Minibinder design against a YbjN domain-containing protein

The target was a YbjN domain-containing protein from Rhodobacterales.

Target sequence: MLKTILATGLALSPLAASAQMVNAEDPERLAQIIRAEGYPVEVGTDNVGDPKITGKIRGTTFNVFFYDCTDNRNCLTLQFQAAYDVPNGISLERANQWNMDRRYASVYLDAEYDPFLEMDLNIDYDVTEENFLDNFLIWANVIGEFEDFINW

Starting binder sequence: DNIVKVKVELEGRPKDSEDPDDVQTIILNFNLTAEVKEIGKEALFKVVFDTQDYLEKNYRVDPDEDDDQFATVYKEVSKL

Computed backbone of the complex, before any changes:
Amino acid sequence: MLKTILATGLALSPLAASAQMVNAEDPERLAQIIRAEGYPVEVGTDNVGDPKITGKIRGTTFNVFFYDCTDNRNCLTLQFQAAYDVPNGISLERANQWNMDRRYASVYLDAEYDPFLEMDLNIDYDVTEENFLDNFLIWANVIGEFEDFINW
Amino acid sequence: DNIVKVKVELEGRPKDSEDPDDVQTIILNFNLTAEVKEIGKEALFKVVFDTQDYLEKNYRVDPDEDDDQFATVYKEVSKL
């Protein structure tokens, strides 16, 4: 006997199984993802009016700069950056050693030989929320590794 | 009635203190449910951020404990 009770409740929402997507056009949504993972961030603007997220990891202030913007919005790409005021700076050889040995974030020195740790992230054409969060967690880990590397 | 309260408790030495033994217990009590109702999530996130920033600028605290204690606050606010 054929059962006709194929539940119409098996019709899933077309979007219920799909990943939620994010990009650089919604700084507040990106900040919400970071905060939900327990990291302090605030949304603001940089000195030219583009969006910027400021956060803290291990007492270190870092920025997420928003780039490739149109009229200070609809941005395409991100850069994570932390700057360190190191007494007497670090050597160019030390900075190069980090860049040779480590993935994801690179370092450059300013005129005072103070290190600037940075990681670019292109999220134009969207990524999943999980992919964005995973990249943020990579940044958080790299902050810790770099600070140990320079004895911060 | 689901009330969410979080306590942050840290040991910190004031950065402007000349006494290396001047270690203070810093206690912050958050009634997150009441604060979200009163001022909203975004204002509360700013208050917590500014409070943590003030602590970090004025006290020598263990950075891992600072992160761990405040992470609970951000996670719980995010759920509300």

All structures and binding outcomes here were computed with a model, and none was measured.

The first trial made the binder edits Lys46Glu, Asp50Asn and Tyr74Leu, and the result was predicted to bind far worse than the starting baseline. It yielded no reliable pose. Lys46, on helix 2, had formed a salt bridge with target Glu42, while Tyr74, on helix 3, had rested against target Gly38 and Pro40. Reversing that charge and removing the ring may have outweighed any benefit of neutralizing Asp50, which lay near the same target glutamate.

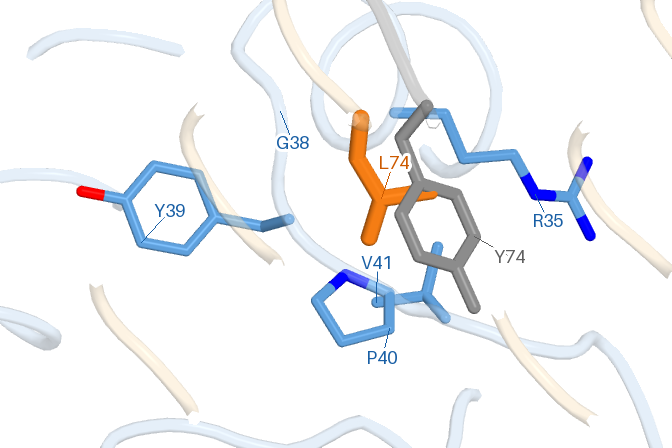
Tyr74Leu overlaid on the earlier pose near target Arg35 and Gly38 to Val41, with the old side chain gray, the new one orange and target residues blue. These views use one predicted model apiece and draw its polar contacts as dashes; the discussion ignores those that don't recur across predictions.

Phe49Tyr, Ala71Lys and Tyr74His came next and gave a large predicted loss. Binder Phe49 had lain across target Pro40, Val41, Glu42 and Lys56, and Ala71 had sat against target Gly38. More polar rings and a long lysine could each disturb such close packing, but the model could not place the variant with confidence.

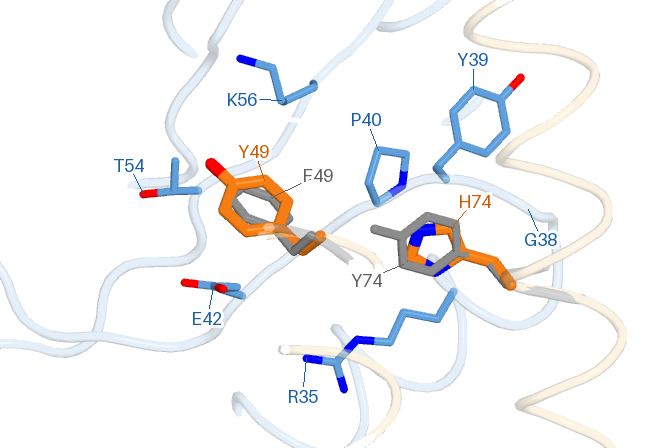
Phe49Tyr and Tyr74His superimposed on the earlier pose, with target Arg35, Gly38, Pro40, Glu42 and Lys56.

With Asp50Arg, Asp53Thr and Asp64Asn, the modelled interaction became much weaker. Binder Asp53 had paired with target Lys56, and Asp64 with target Arg58. Neutral side chains cannot make those salt bridges, which may explain the loss despite the opposite charge now offered to target Glu42 by Arg50. No dependable pose was available to check this.

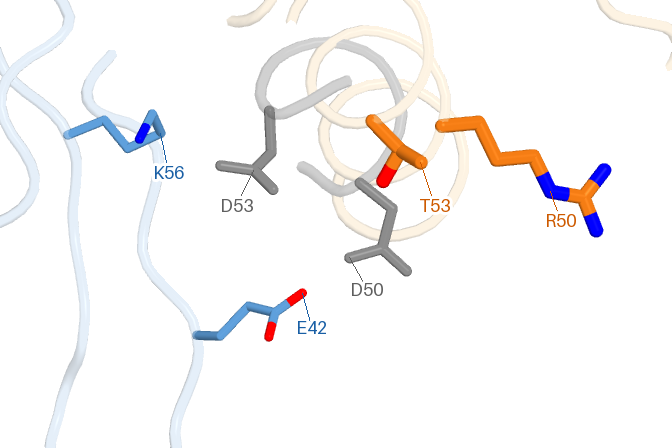
Asp50Arg and Asp53Thr laid over the earlier pose beside target Glu42 and Lys56.

The fourth trial combined Glu42Asp, Lys46Arg and Phe49Trp and was far inferior by the score. Every charge was preserved, yet the binder's position became uncertain. Its Glu42 had formed a salt bridge with target Arg35, which a shorter aspartate might not reach, and tryptophan may have been too bulky for the surface around target Pro40.

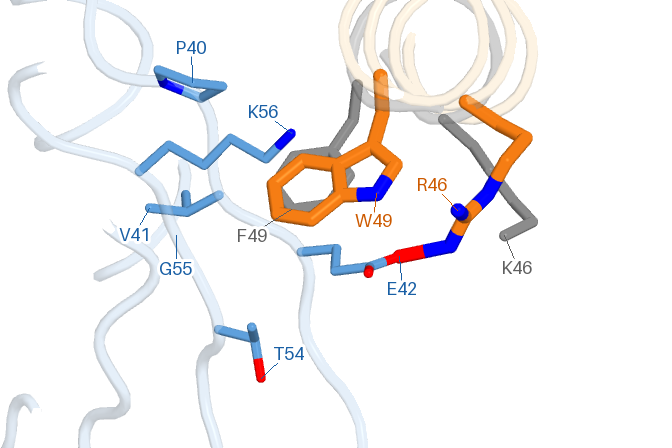
Phe49Trp and Lys46Arg with target Pro40 to Glu42 and Thr54 to Lys56.

The pair Phe49Lys and Ser78Asp was predicted to bind worse. Binder Lys49 still touched target Pro40 but lacked the ring's contacts with target Val41, Glu42 and Lys56. Asp78, on helix 3, stayed against target Ala36 without the serine's hydrogen bonds to the backbone of target Arg35 and Ala36. Some like-charge encounters disappeared and binder Asp67 gained packing on target Arg58, apparently too little to compensate.

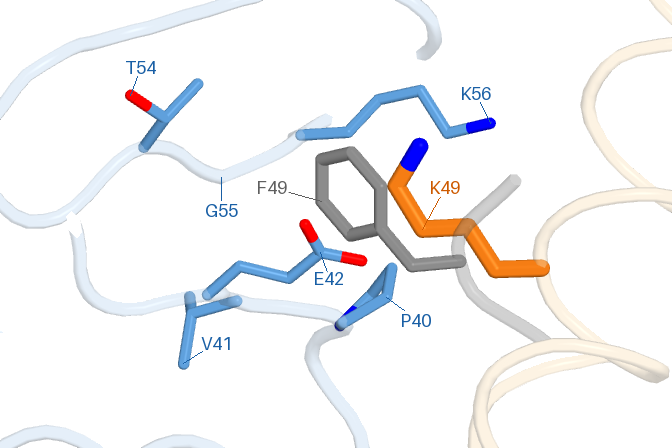
Phe49Lys beside target Pro40 to Glu42 and Thr54 to Lys56.

In the sixth trial, Gly12Val, Phe45Tyr and Gln52Met produced a predicted gain and became the baseline. On helix 2, Gln52 had only grazed target Pro40, whereas Met52 packed against both Pro40 and Lys56 of the target. A flexible nonpolar side chain suits a proline ring and the hydrocarbon part of a lysine, making this a plausible but unisolated source of the gain. Tyr45 kept the contact with target Arg35, and Val12, in the first strand, had no consistent target contact.

Neighboring contacts shifted too. Binder Phe49 reached target Gly55, Tyr74 reached target Arg35, and Lys46 made a backbone hydrogen bond with target Glu42. Binder Asp50 no longer crowded that glutamate, while Ser78 gave up its hydrogen bonds.

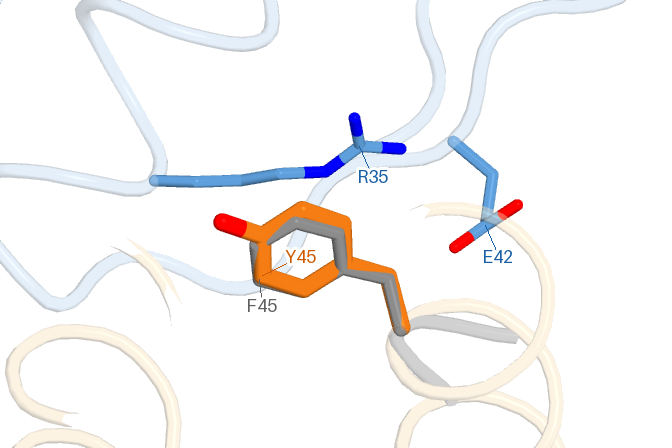
Phe45Tyr with target Arg35 and Glu42.

Applied to this baseline, Met52Gln, Pro63Asp and Lys75Arg made the modelled interaction much weaker. No trustworthy pose emerged. Restoring glutamine presumably gave up the methionine's packing, but the other edits also touched the interface: on helix 3, Pro63 had met target Arg58, and Lys75 had met target Glu37 and Gly38.

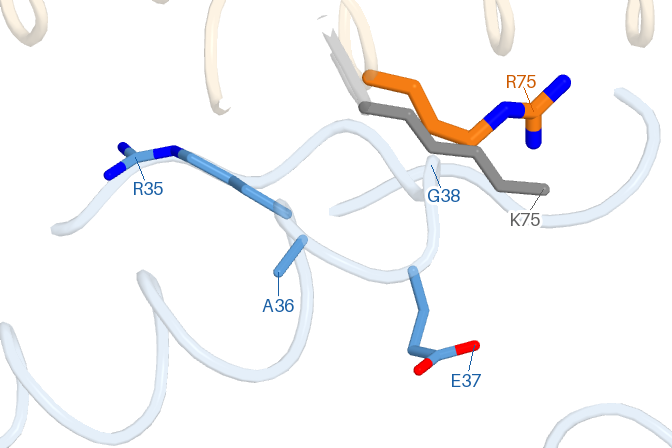
Lys75Arg near target Arg35, Ala36, Glu37 and Gly38.

The eighth trial, Ile39Met with Glu56Leu and Lys75Arg, was predicted to bind far worse. Binder Glu56, on helix 2, had both packed against target Lys56 and formed a salt bridge with it. Leucine could offer packing but no charge, a possible reason the model found no convincing placement. Ile39, on helix 1, had made no lasting target contact.

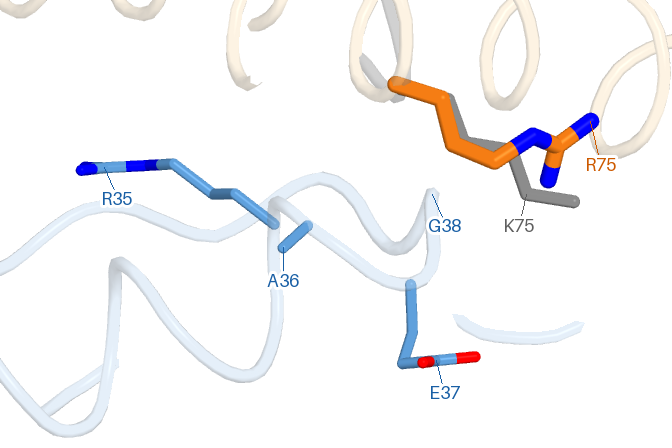
Lys75Arg alongside the target stretch from Arg35 to Gly38.

A large predicted loss followed Met52Trp, Glu56Lys and Ser78Leu. The pose was unresolved, though each edit suggested a difficulty. The binder's new Lys56 put a positive charge where an acid had faced the target's Lys56. Tryptophan added rigid bulk by target Pro40, and leucine enlarged a small residue that had sat against target Ala36.

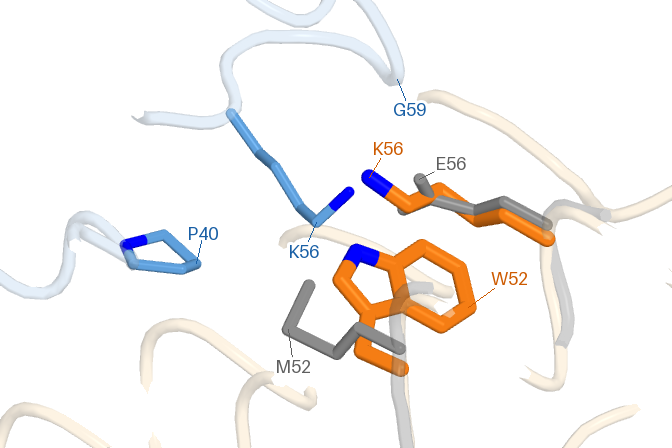
Glu56Lys and Met52Trp placed on the earlier pose with target Pro40, Lys56 and Gly59.

Tyr45Phe, Lys46Arg and Lys75Arg together were inferior by the score. Binder Phe45 still met target Arg35, and Arg75 still met target Glu37 and Gly38. Arg46 kept the backbone hydrogen bond and even added packing and a salt bridge with target Glu42. However, binder Pro63 lost touch with target Arg58, and Tyr74 with target Tyr39. Those losses may have mattered more, and an added salt bridge was no guarantee of improvement.

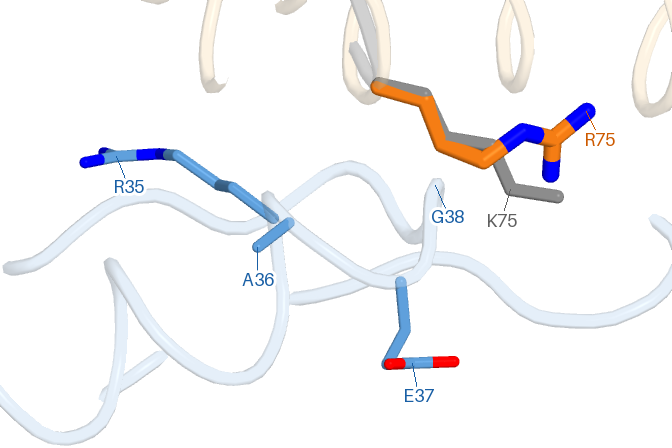
Lys75Arg with target Glu37 and Gly38 and the preceding Arg35 and Ala36.

The eleventh trial introduced Lys46Tyr, Phe49Leu and Tyr74Met, and the modelled interaction weakened sharply. In the baseline, binder Phe49 spanned target Pro40 to Glu42 and Thr54 to Lys56, while Tyr74 covered target Arg35 and Gly38 to Pro40. Leucine and methionine retained nonpolar character but lacked the flat rings, suggesting that shape mattered. With Lys46 also replaced and no credible pose, this remained an inference.

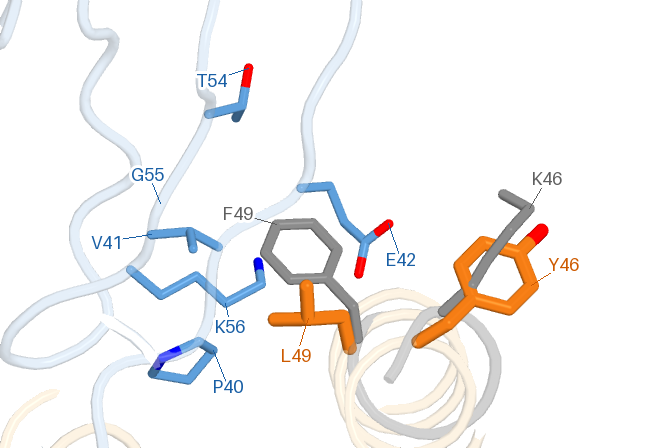
Phe49Leu and Lys46Tyr overlaid on the earlier pose near target Pro40 to Glu42 and Thr54 to Lys56.

The variant carrying Asp68Glu and Ser78Ala was superior by the score, and both edits were carried forward. Binder Ala78 packed against target Ala36 as the serine had. Since the serine's hydrogen bonds were already gone, a small nonpolar residue may have suited the spot better, and alanine also favors helices. Position 68, on the same helix, had no stable target contact in either form, so the contacts alone did not explain the gain.

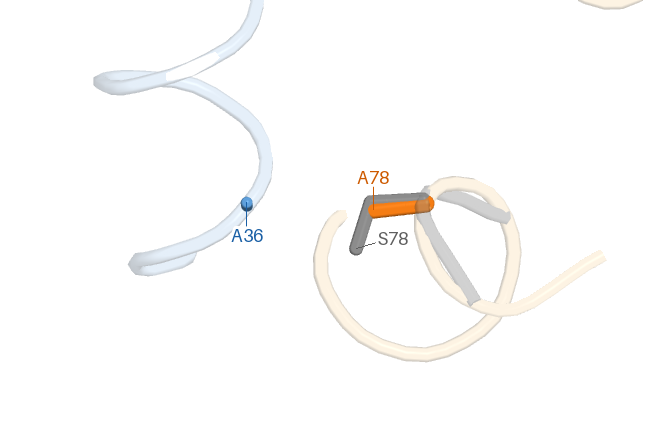
Ser78Ala beside target Ala36.

Glu42Gly, Phe49Tyr and Lys75Tyr were predicted to bind far worse than this new baseline. The model did not settle on a pose. Glycine removed the binder's salt bridge to target Arg35 and may have loosened helix 2. The other edits added a hydroxyl to the ring over target Pro40 and removed a positive charge beside target Glu37.

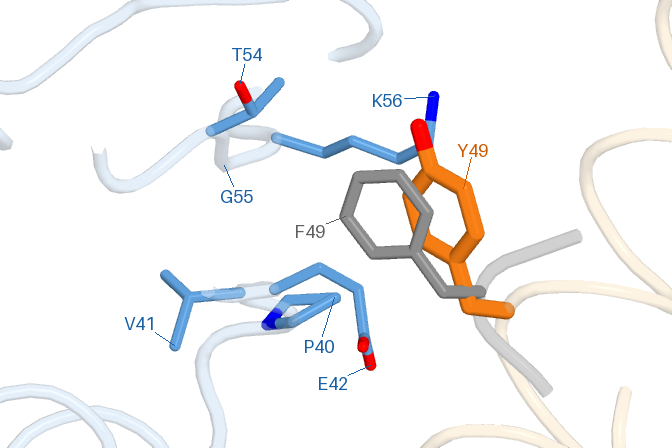
Phe49Tyr superimposed on the earlier pose with target Pro40 to Glu42 and Thr54 to Lys56.

In the fourteenth trial, Pro63Asp, Asp66Leu and Thr72Val strengthened the modelled interaction, and this variant became the baseline. All three lay on helix 3. Binder Asp63 touched target Arg58 as proline had, adding a complementary charge but no salt bridge. Leu66 and Val72, like their predecessors, made no persistent target contact. The contacts left the gain unexplained, although they did show that Pro63Asp, part of the loss in the seventh trial, could be accommodated.

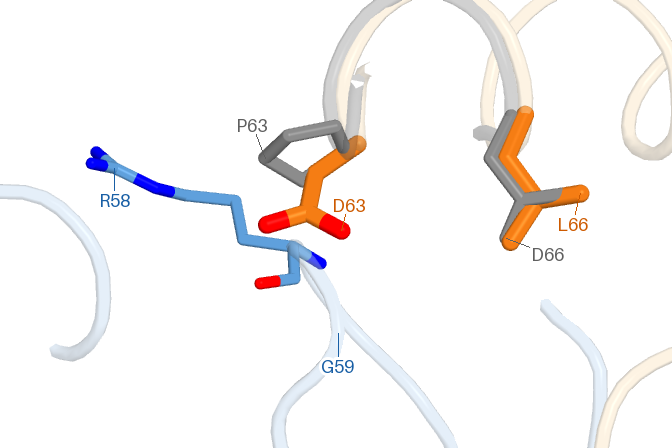
Pro63Asp and Asp66Leu near target Arg58 and Gly59.

Gln24Ile, Arg60Lys and Asp63Leu left predicted binding about the same, and the baseline stayed. Binder Leu63 kept the contact with target Arg58 and extended it to Gly59. Elsewhere, binder Asp64 formed a salt bridge with target Arg58, and Asp53 gained packing on target Lys56 as Met52 lost it. Positions 24 and 60, in a strand and a loop, had no regular contact with the target.

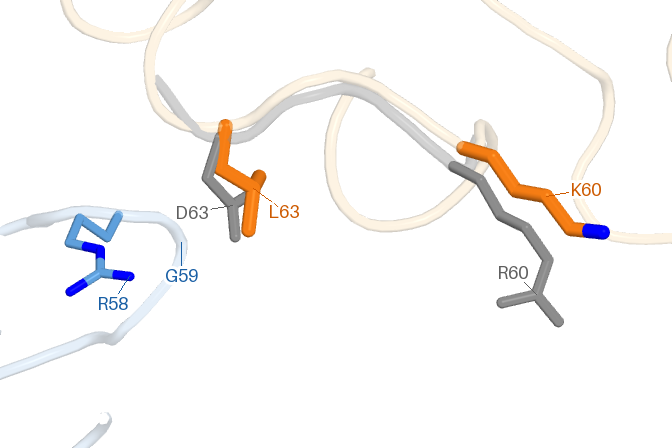
Asp63Leu and Arg60Lys with target Arg58 and Gly59.

Pro20Asp, Asp63Lys and Lys75Arg likewise scored roughly level with the baseline and were not kept. Binder Lys63 packed against target Arg58 and Gly59 despite its positive charge, suggesting that charge mattered little at this position. Arg75 retained target Glu37 but lost Gly38, binder Asp53 gained packing on target Lys56, and the loop residue Asp20 made no steady contact. Lys75Arg was tolerable in this company, so it could not simply be blamed for the earlier losses.

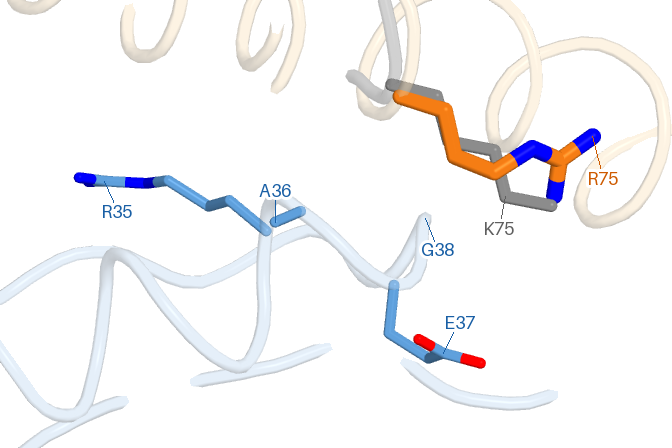
Lys75Arg next to target Arg35 through Gly38.

The seventeenth trial paired Glu42Phe with Asp63Glu and gave a large predicted loss. Binder Phe42 replaced a like-charge encounter with target Glu28 by packing against it. Glu63 kept the contact with target Arg58 and added packing and a hydrogen bond to the backbone of target Gly59. Packing on target Lys56 again passed from binder Met52 to Asp53, as it had without penalty in the fifteenth trial. These contacts did not account for the loss. Given the tolerance at position 63, removing binder Glu42 was the likelier cause.

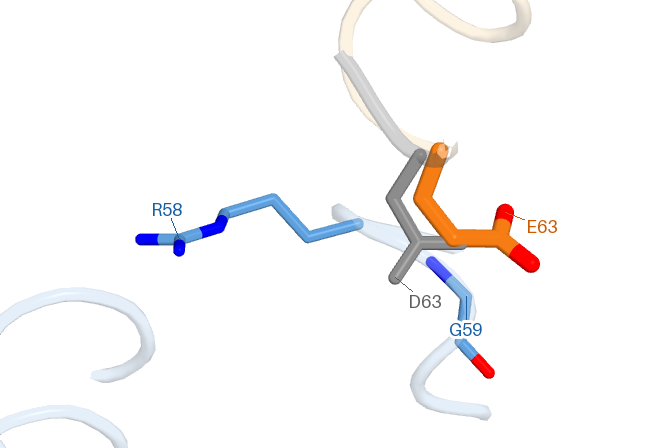
Asp63Glu beside target Arg58 and Gly59.

With Tyr45Glu, Phe49Asp and Lys75Arg, the binder was far inferior by the score. It had no well-defined pose. Glutamate might have paired with target Arg35, but it replaced the ring that had packed there. Asp49 removed the broad contact around target Pro40 and would have brought a negative charge near target Glu42.

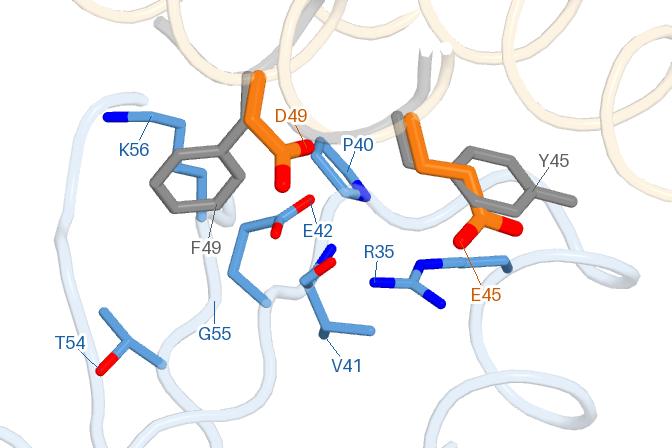
Phe49Asp and Tyr45Glu laid over the earlier pose with target Arg35, Pro40 to Glu42 and Thr54 to Lys56.

The best design came from the fourteenth trial and carried Gly12Val, Phe45Tyr, Gln52Met, Pro63Asp, Asp66Leu, Asp68Glu, Thr72Val and Ser78Ala. It was predicted to bind far better than the start, with a confidently modelled interface.

Final binder sequence: DNIVKVKVELEVRPKDSEDPDDVQTIILNFNLTAEVKEIGKEALYKVVFDTMDYLEKNYRVDDDELDEQFAVVYKEVAKL

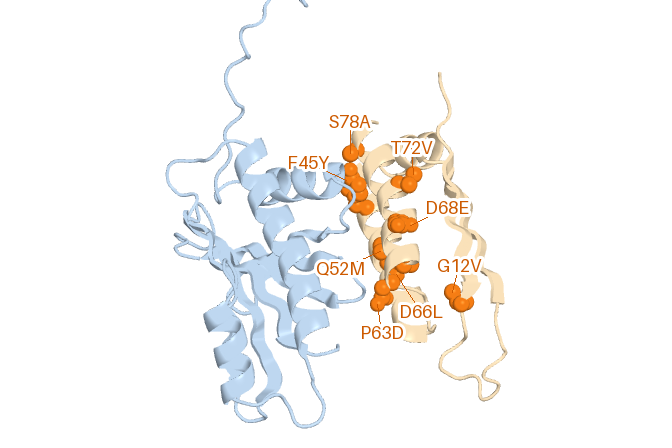
The whole final complex, with the target pale blue, the binder pale orange and the side chains that differ from the start as orange spheres.

For this target, the predictions favored close packing around Pro40 from binder helices 2 and 3, flanked by acidic residues. Since every trial combined edits, the preferences at individual positions are inferred. The center appeared to need phenylalanine at binder position 49 and tyrosine at 74, as every variant replacing either was predicted to bind worse. The best design supported them with Met52 against target Pro40 and Lys56, Tyr45 against target Arg35, and small alanines at 71 and 78 against target Gly38 and Ala36.

Around that center, the predictions favored keeping binder Asp53 and Glu56 paired with target Lys56, Lys46 by target Glu42, and Lys75 by target Glu37. Binder Asp67 retained its hydrogen bond to the backbone of target Arg58 but was never varied. Binder Glu42 also seemed worth keeping despite its nearness to target Glu28, since all its replacements accompanied large predicted losses. Position 63 accepted acidic, nonpolar and basic side chains. The predictions argued against replacing the central rings, adding bulk at 52, 71 or 78, and removing the acids facing target Lys56.